Mutating a nanobody against the methylmalonyl-CoA carboxyltransferase 1.3S subunit

The target is the methylmalonyl-CoA carboxyltransferase 1.3S subunit from Bacteroidota: MNGQTRSVEVADKKAGVKKIAHTKATADTHIGTPLQGMLSKVFVKPGDQVKKNTPLFTIEAMKMETTITAPKDFKIEKVVLAEGNLVEADDLVLETN

The starting binder is a nanobody, numbered sequentially like the target: EVQLVESGGGLVQPGGSLRLSCAASGSTFGTYMKAWYRQAPGKGRELVAGINSGGSTNYADSVKGRFTISRDNAKNTLYLQMNSLRPEDTAVYYCAFLIWDDSRNRPYMYWGQGTLVTVSS

Computed backbone of the complex, before any changes:
């Protein structure tokens, strides 16, 4: 349960400054982060047709890397967050069909 | 729905040992990570130990060499062997499984109810 969402997606503020102002995953076409950590790798691009077990992205937390893989086939419509962003649980990473 | 149930907590003297168990029921297919967290009174919840799907483990510095995470994938059970316990290990211990949640169409962290470990002389 995440009832407190104060993030506002801001496309571009100042160069070189990363802010935690991320949109939350709320729809069934959204894939969000499950953990607080760093989004260390994003393996997919807009337009990609991914198959079950395809790596999507990696979250680094507490010196451990967790790779999120696709549980089924779908298409990537948008990559919302880039590698290197610090994330909180439920921050939106990918949009799918 | 996925349900996680911890057991094995209790009162133990410093230097003692406990083994925590976490039994998972429901649809746990596609589990990405399993972990133990703990929360001491007045503090935030912190990672104690984690194991990813490939079997790689990590431990908080404060428990390395004393705690061992292990799993039995056939029984959907996660364990934490806690040796050489200290008063500062006193906390509620939670197991957590990171699983794809079909209804949310995203990875989601499922939590147990917690089991209290008290280390006191």
């Amino acid at each position: 349960m995440n009832g407190q969402t104060r993030s506002v997606e801001v496309a571009d503020k100042k160069a070189g400054v990363k802010k935690i102002a991320h949109t939350k995953a709320t729809a069934d076409t959204h894939i969000g982060t499950p953990l607080q950590g760093m989004l260390s790798k994003v393996f997919v691009k807009p337009g990609d047709q991914v198959k079950k077990n395809t790596p999507l992205f990696t979250i680094e937390a507490m010196k451990m890397e967790t790779t999120i893989t696709a549980p089924k086939d779908f298409k990537i419509e948008k990559v919302v967050l880039a590698e290197g962003n610090l994330v909180e649980a439920d921050d939106l990473v990918l949009e799918t069909n | 729905e996925v349900q996680l149930v911890e057991s094995g907590g209790g009162l133990v003297q410093p230097g003692g040992s406990l083994r925590l168990s976490c039994a998972a029921s429901g649809s746990t297919f596609g589990t990405y990570m399993k972990a133990w967290y703990r929360q001491a009174p007045g503090k935030g919840r912190e990672l104690v130990a984690g194991i990813n799907s490939g079997g790689s483990t990590n431990y908080a510095d404060s428990v390395k060499g004393r705690f061992t995470i292990s799993r039995d994938n056939a029984k959907n059970t996660l364990y934490l062997q806690m040796n050489s316990l200290r008063p500062e290990d006193t906390a509620v211990y939670y197991c957590a499984f990171l699983i794809w949640d079909d209804s949310r169409n995203r990875p989601y962290m499922y939590w147990g109810q917690g089991t209290l470990v008290t280390v006191s002389s």

All structures and binding outcomes here are computed predictions, and none has been measured experimentally.

The first candidate, Tyr32Leu, is predicted to lose a great deal of affinity. In the starting design, Tyr32 of CDR1 lies against the target's Ile68 and Thr69 and hydrogen bonds to the Thr69 backbone. Leucine keeps the hydrophobicity but has neither ring nor hydroxyl, and the variant cannot be placed reliably on the target.

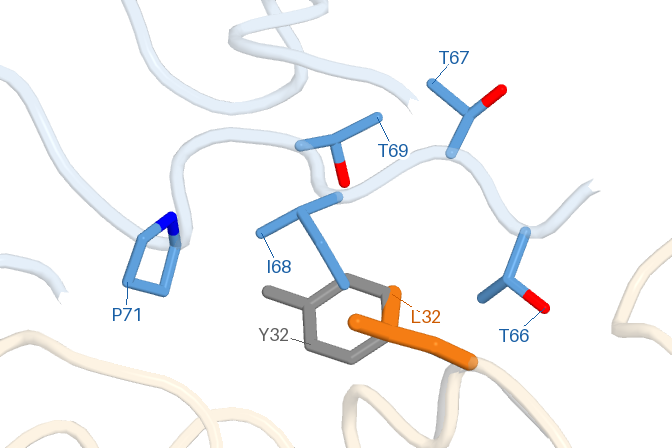
Tyr32Leu overlaid on the earlier pose near target Ile68 and Thr69, with the old side chain gray, the new one orange and target residues blue. These views use one predicted model apiece and draw its polar contacts as dashes; the description keeps to bonds found in a majority of the models.

In the modelled complex, Trp100Ile binds far less favorably than the starting design. Trp100, in CDR3, rests against the target's Ile31 and Pro71. With isoleucine no dependable pose emerges, perhaps because a short, branched side chain cannot cover a surface that suits the broad indole.

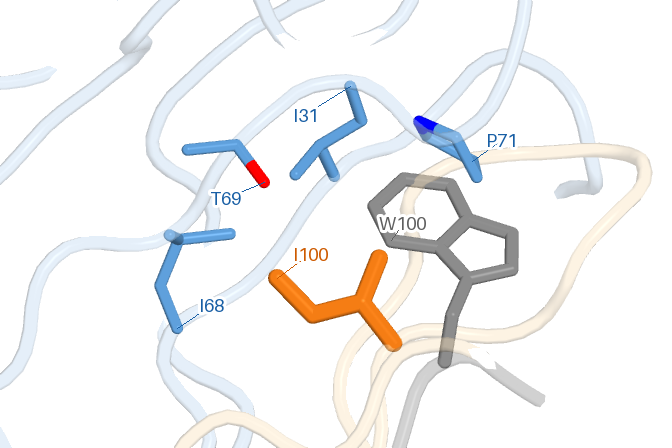
Trp100Ile overlaid on the earlier pose near target Ile31 and Pro71.

Tyr32Ile/Leu98Met is predicted to make a much poorer binder. It removes the tyrosine again and also alters CDR3 where Leu98 meets the target's Pro34. The placement is too uncertain to read new contacts. Losing the tyrosine could be explanation enough, so we learn little about methionine.

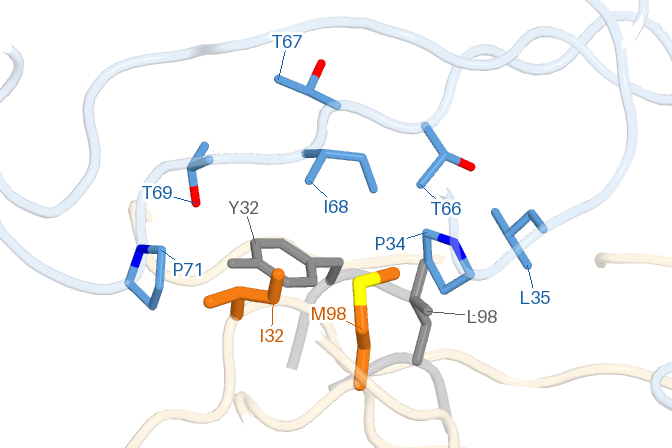
Tyr32Ile/Leu98Met near target Pro34, Ile68 and Thr69.

Tyr32Asp severely compromises the computed affinity, and again the binder finds no clear position. Aspartate can accept hydrogen bonds, but it is short and charged, which probably makes it a poor substitute for a ring lying against the target's Ile68.

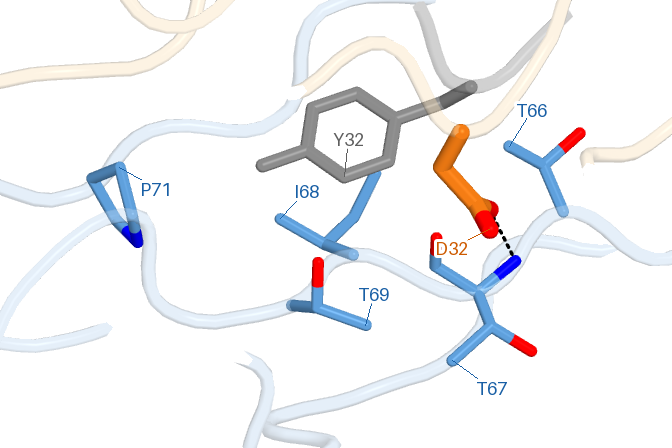
Tyr32Asp near target Ile68 and Thr69.

With Asn52Tyr/Pro107Trp, predicted binding drops steeply. Asn52, in CDR2, only grazes the target's Met64 and Glu65, while Pro107, in CDR3, sits against its Pro34 and Ile68. Both replacements add bulk, and one removes a proline that may shape the loop. With no trustworthy pose, I cannot say which matters more. The starting design is still the best so far.

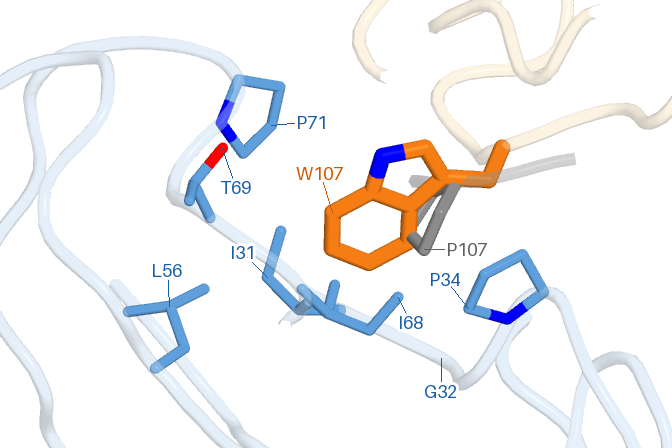
Pro107Trp, from Asn52Tyr/Pro107Trp, near target Pro34 and Ile68.

The Asn52Arg candidate gains substantially in predicted affinity. Where asparagine hardly reached, arginine lies along the target's Met64 and hydrogen bonds to the backbone of Glu65. Its length seems to be the advantage, offering a hydrocarbon stretch for the methionine and a donor at the tip. Nearby, the binder's Asn58 shifts its hydrogen bond from the target's Met62 backbone to that of Lys63, and the binder's Leu47 and Leu98 pick up target Met64 and Thr66, respectively. Arg52 is carried forward.

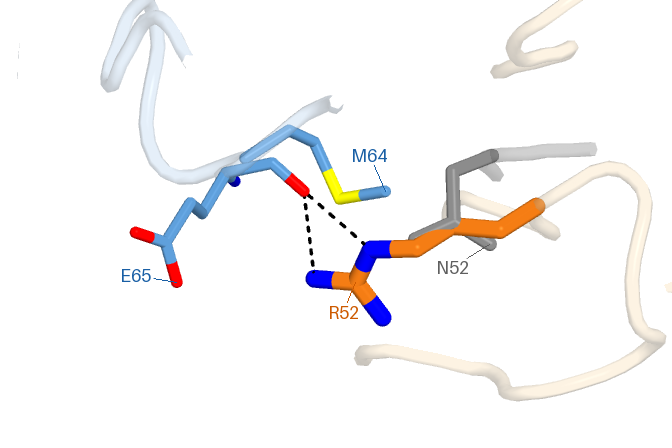
Asn52Arg near target Met64 and Glu65.

Leu98Ala is modelled to bind more favorably than the best design so far. Alanine keeps the contact with the target's Pro34 and gives up Thr66. The binder's Asn105 gains a hydrogen bond to target Lys72, Asn58 recovers its bond to the Met62 backbone, and Leu47 trades target Met64 for Ala61. Binder Tyr37 and Trp100 lose touch with target Met62 and Ile68, respectively. With contacts both won and lost, my tentative reading is that the smaller side chain lets the binder settle more comfortably. Ala98 is kept.

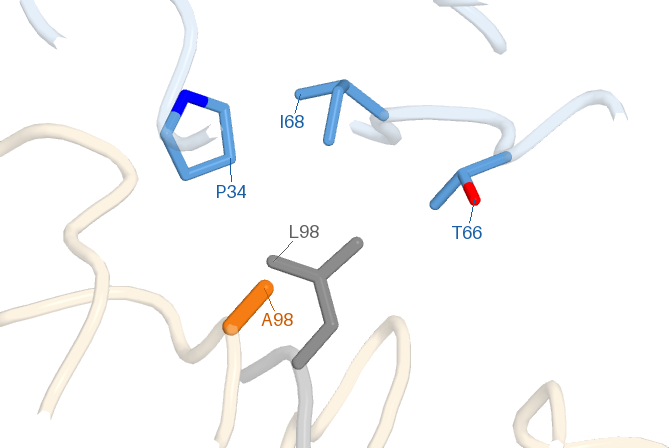
Leu98Ala near target Pro34 and Thr66.

Tyr32Thr/Met33Arg is expected to leave the binder far weaker. Besides taking the tyrosine away from the target's Ile68 and Thr69, it puts a charge where the binder's Met33 touches the target's Met64. Either could be damaging, and the pose is too doubtful to separate them.

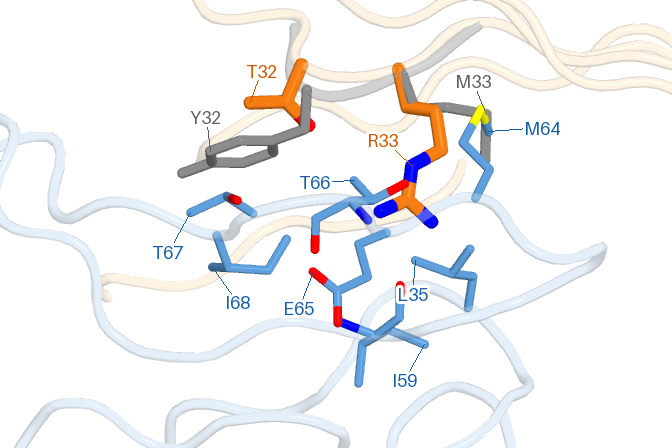
Tyr32Thr/Met33Arg overlaid on the earlier pose near target Met64, Thr66 and Ile68.

Asn58Val/Trp100Val gives a greatly reduced predicted affinity. Val58 touches the target's Met62 and Met64 but loses the asparagine's hydrogen bonds to the target backbone. Val100 reaches Pro71 but no longer Ile31, and the binder's Asn105 lets go of target Asp28. New contacts from CDR3 to the target's Leu35, Pro71 and Asp90 evidently do not compensate. I suspect the missing tryptophan, given Trp100Ile, though this pair does not isolate it.

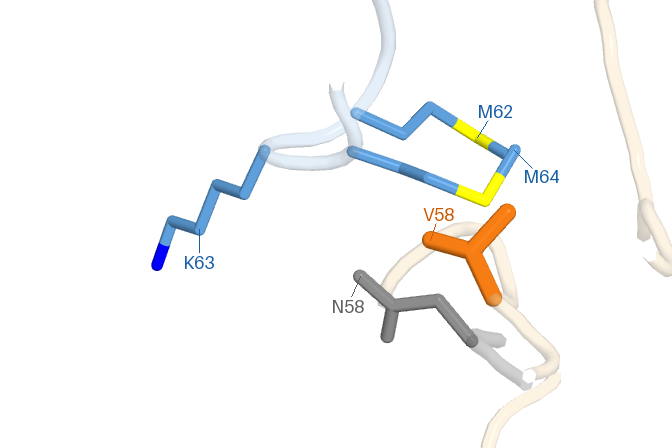
Asn58Val, from Asn58Val/Trp100Val, near target Met62, Lys63 and Met64.

After Arg106Ser, computed binding stays about level. This CDR3 arginine lies against the target's Ala25 and hydrogen bonds to its backbone, whereas serine bonds to the backbone of Gly32. It looks like an even exchange, and the mutation is not adopted on its own.

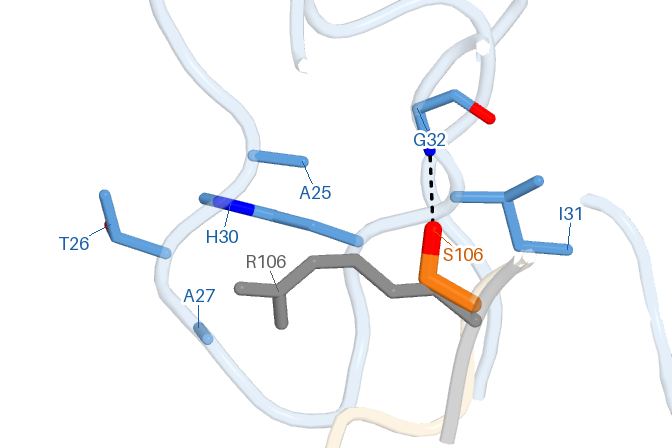
Arg106Ser near target Ala25 and Gly32.

The Tyr59Val/Arg106Ser candidate gains predicted affinity. Ser106 makes the same switch to the target's Gly32, and CDR2 position 59 only brushes target Met62 with either side chain. The gains are next door in the framework, where Ala60 now meets Met62 and Asp61 forms a salt bridge with the target's Lys63. Meanwhile binder Asn58 loses its bond to Lys63, and Pro107 its contact with target Ile31. Since serine alone was neutral, Val59 probably contributes indirectly, by itself or together with Ser106. Both mutations join Arg52 and Ala98 in the best design so far.

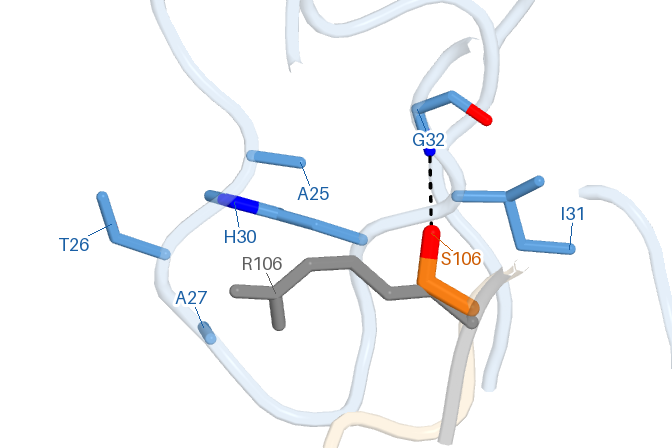
Arg106Ser, from Tyr59Val/Arg106Ser, near target Ala25 and Gly32.

In the model, Asn58Phe/Tyr108Lys binds less favorably than that design. Phe58 spreads over the target's Met62, Lys63 and Met64 but gives up the hydrogen bond to Met62. Lys108, in CDR3, makes a salt bridge to target Asp90, which the tyrosine only skimmed. Attractive as these contacts look, the binder's Ala60 and Met109 come away from target Met62 and Pro34, respectively, so the pair may disturb the surrounding fit.

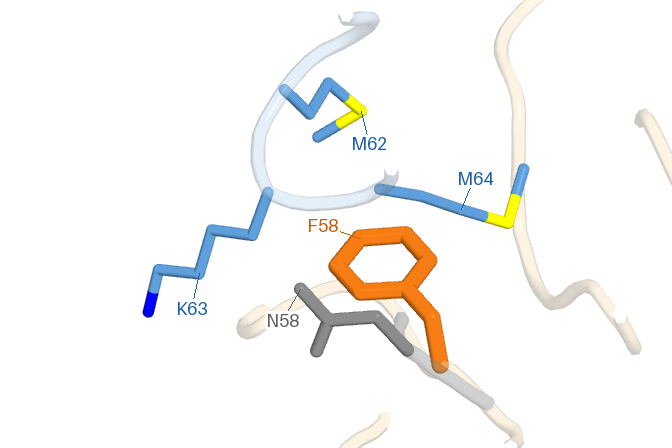
Asn58Phe, from Asn58Phe/Tyr108Lys, near target Met62, Lys63 and Met64.

Asn58Gln is predicted to leave binding essentially unchanged. Glutamine rests against the target's Met62 and Met64 without the backbone hydrogen bond, which suggests that the bond is dispensable when a similar side chain fills the space. Asn58 stays.

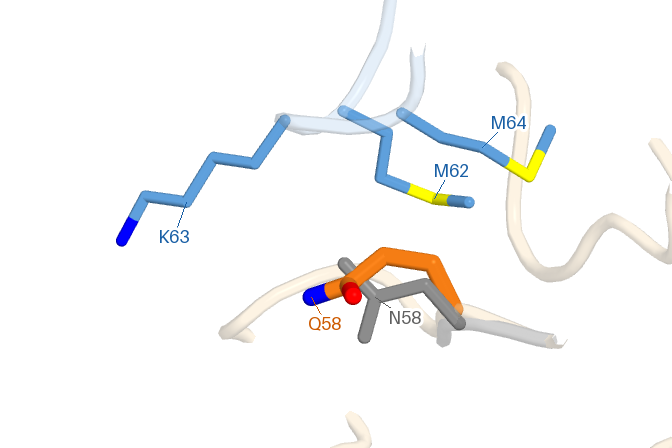
Asn58Gln near target Met62 and Met64.

Ile51Phe/Ser56Pro lowers the computed affinity. Both sites are in CDR2, and before or after mutation, position 51 scarcely reaches the target's Met64 and position 56 has no lasting contact. Yet the binder's Arg52 and Asn58 both lose their packing against Met64. The added bulk or the constrained backbone may reshape the loop that presents them, and the pair is dropped.

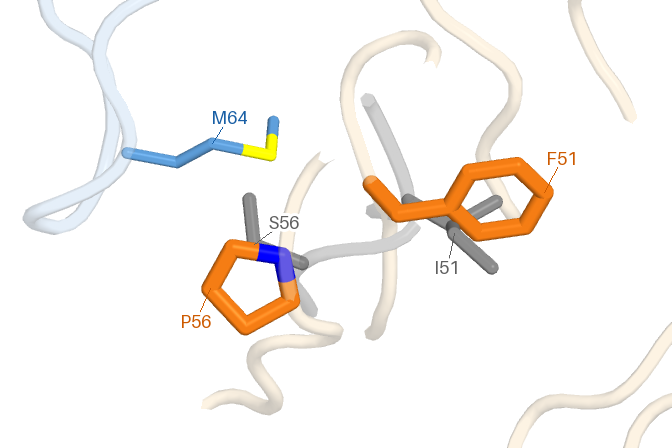
Ile51Phe/Ser56Pro near target Met64.

With Tyr32Ser, predicted binding falls sharply. Serine keeps a hydroxyl but makes only glancing contact with the target's Thr66, Thr67 and Ile68, and the hydrogen bond to Thr69 is gone. The salt bridge from binder Asp61 to target Lys63 disappears too. A hydroxyl without the ring's reach and surface is apparently not enough.

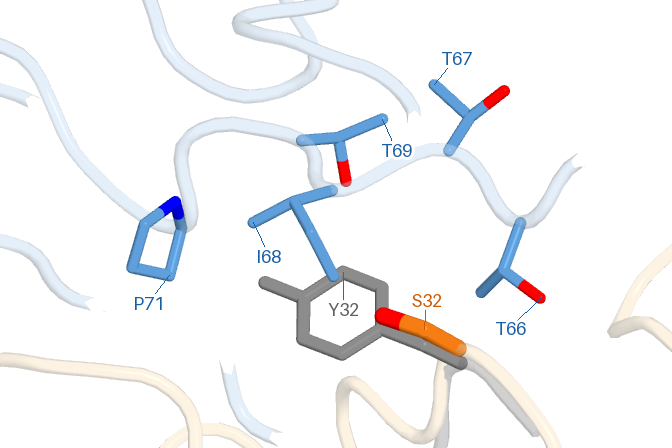
Tyr32Ser near target Thr66, Thr67, Ile68 and Thr69.

The Trp100Leu candidate loses heavily in predicted affinity and has no well-defined pose. Like isoleucine, leucine seems unable to stand in for the indole against the target's Ile31 and Pro71, so hydrophobicity alone probably does not suffice.

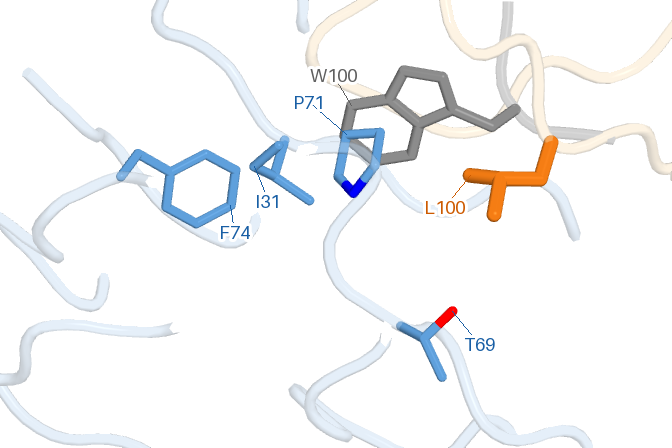
Trp100Leu near target Ile31 and Pro71.

The best design overall is Asn52Arg/Tyr59Val/Leu98Ala/Arg106Ser, which has a confidently modelled interface and is predicted to bind far better than the start: EVQLVESGGGLVQPGGSLRLSCAASGSTFGTYMKAWYRQAPGKGRELVAGIRSGGSTNVADSVKGRFTISRDNAKNTLYLQMNSLRPEDTAVYYCAFAIWDDSRNSPYMYWGQGTLVTVSS

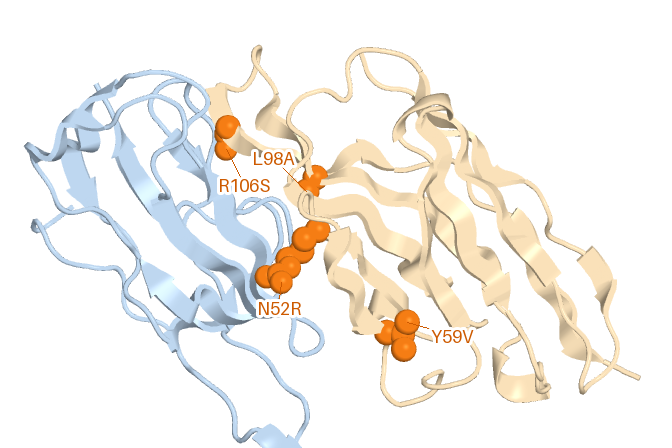
The final complex, with the target pale blue, the binder pale orange and the side chains that differ from the start as orange spheres.

Against this target, the predictions favor two aromatic anchors on the binder: Tyr32, against the target's Ile68 and Thr69 with a hydrogen bond to the backbone, and Trp100, across its Ile31 and Pro71. Every candidate that replaces either fares far worse, although no other aromatic residue was tried at these sites. The models also favor a long hydrogen-bond donor, arginine, at binder position 52 to engage the target's Met64 and Glu65 backbone, and a small alanine at 98 beside its Pro34.

Around these, the favored design has Met33, Leu47, Ala60, Pro107 and Met109 covering nonpolar target residues, chiefly Pro34, Leu35, Met62 and Met64, while its Asp61 pairs with target Lys63 and its Asn105 bonds to target Asp28 and Lys72. Binder position 58 accepts asparagine or glutamine, and 106 arginine or serine, with Val59 and Ser106 favored as a pair. Above all, the predictions argue against shrinking either anchor. More tentatively, since these were tested only in pairs, they discourage adding bulky rings or a proline to CDR2, or pursuing a new salt bridge at the expense of existing packing.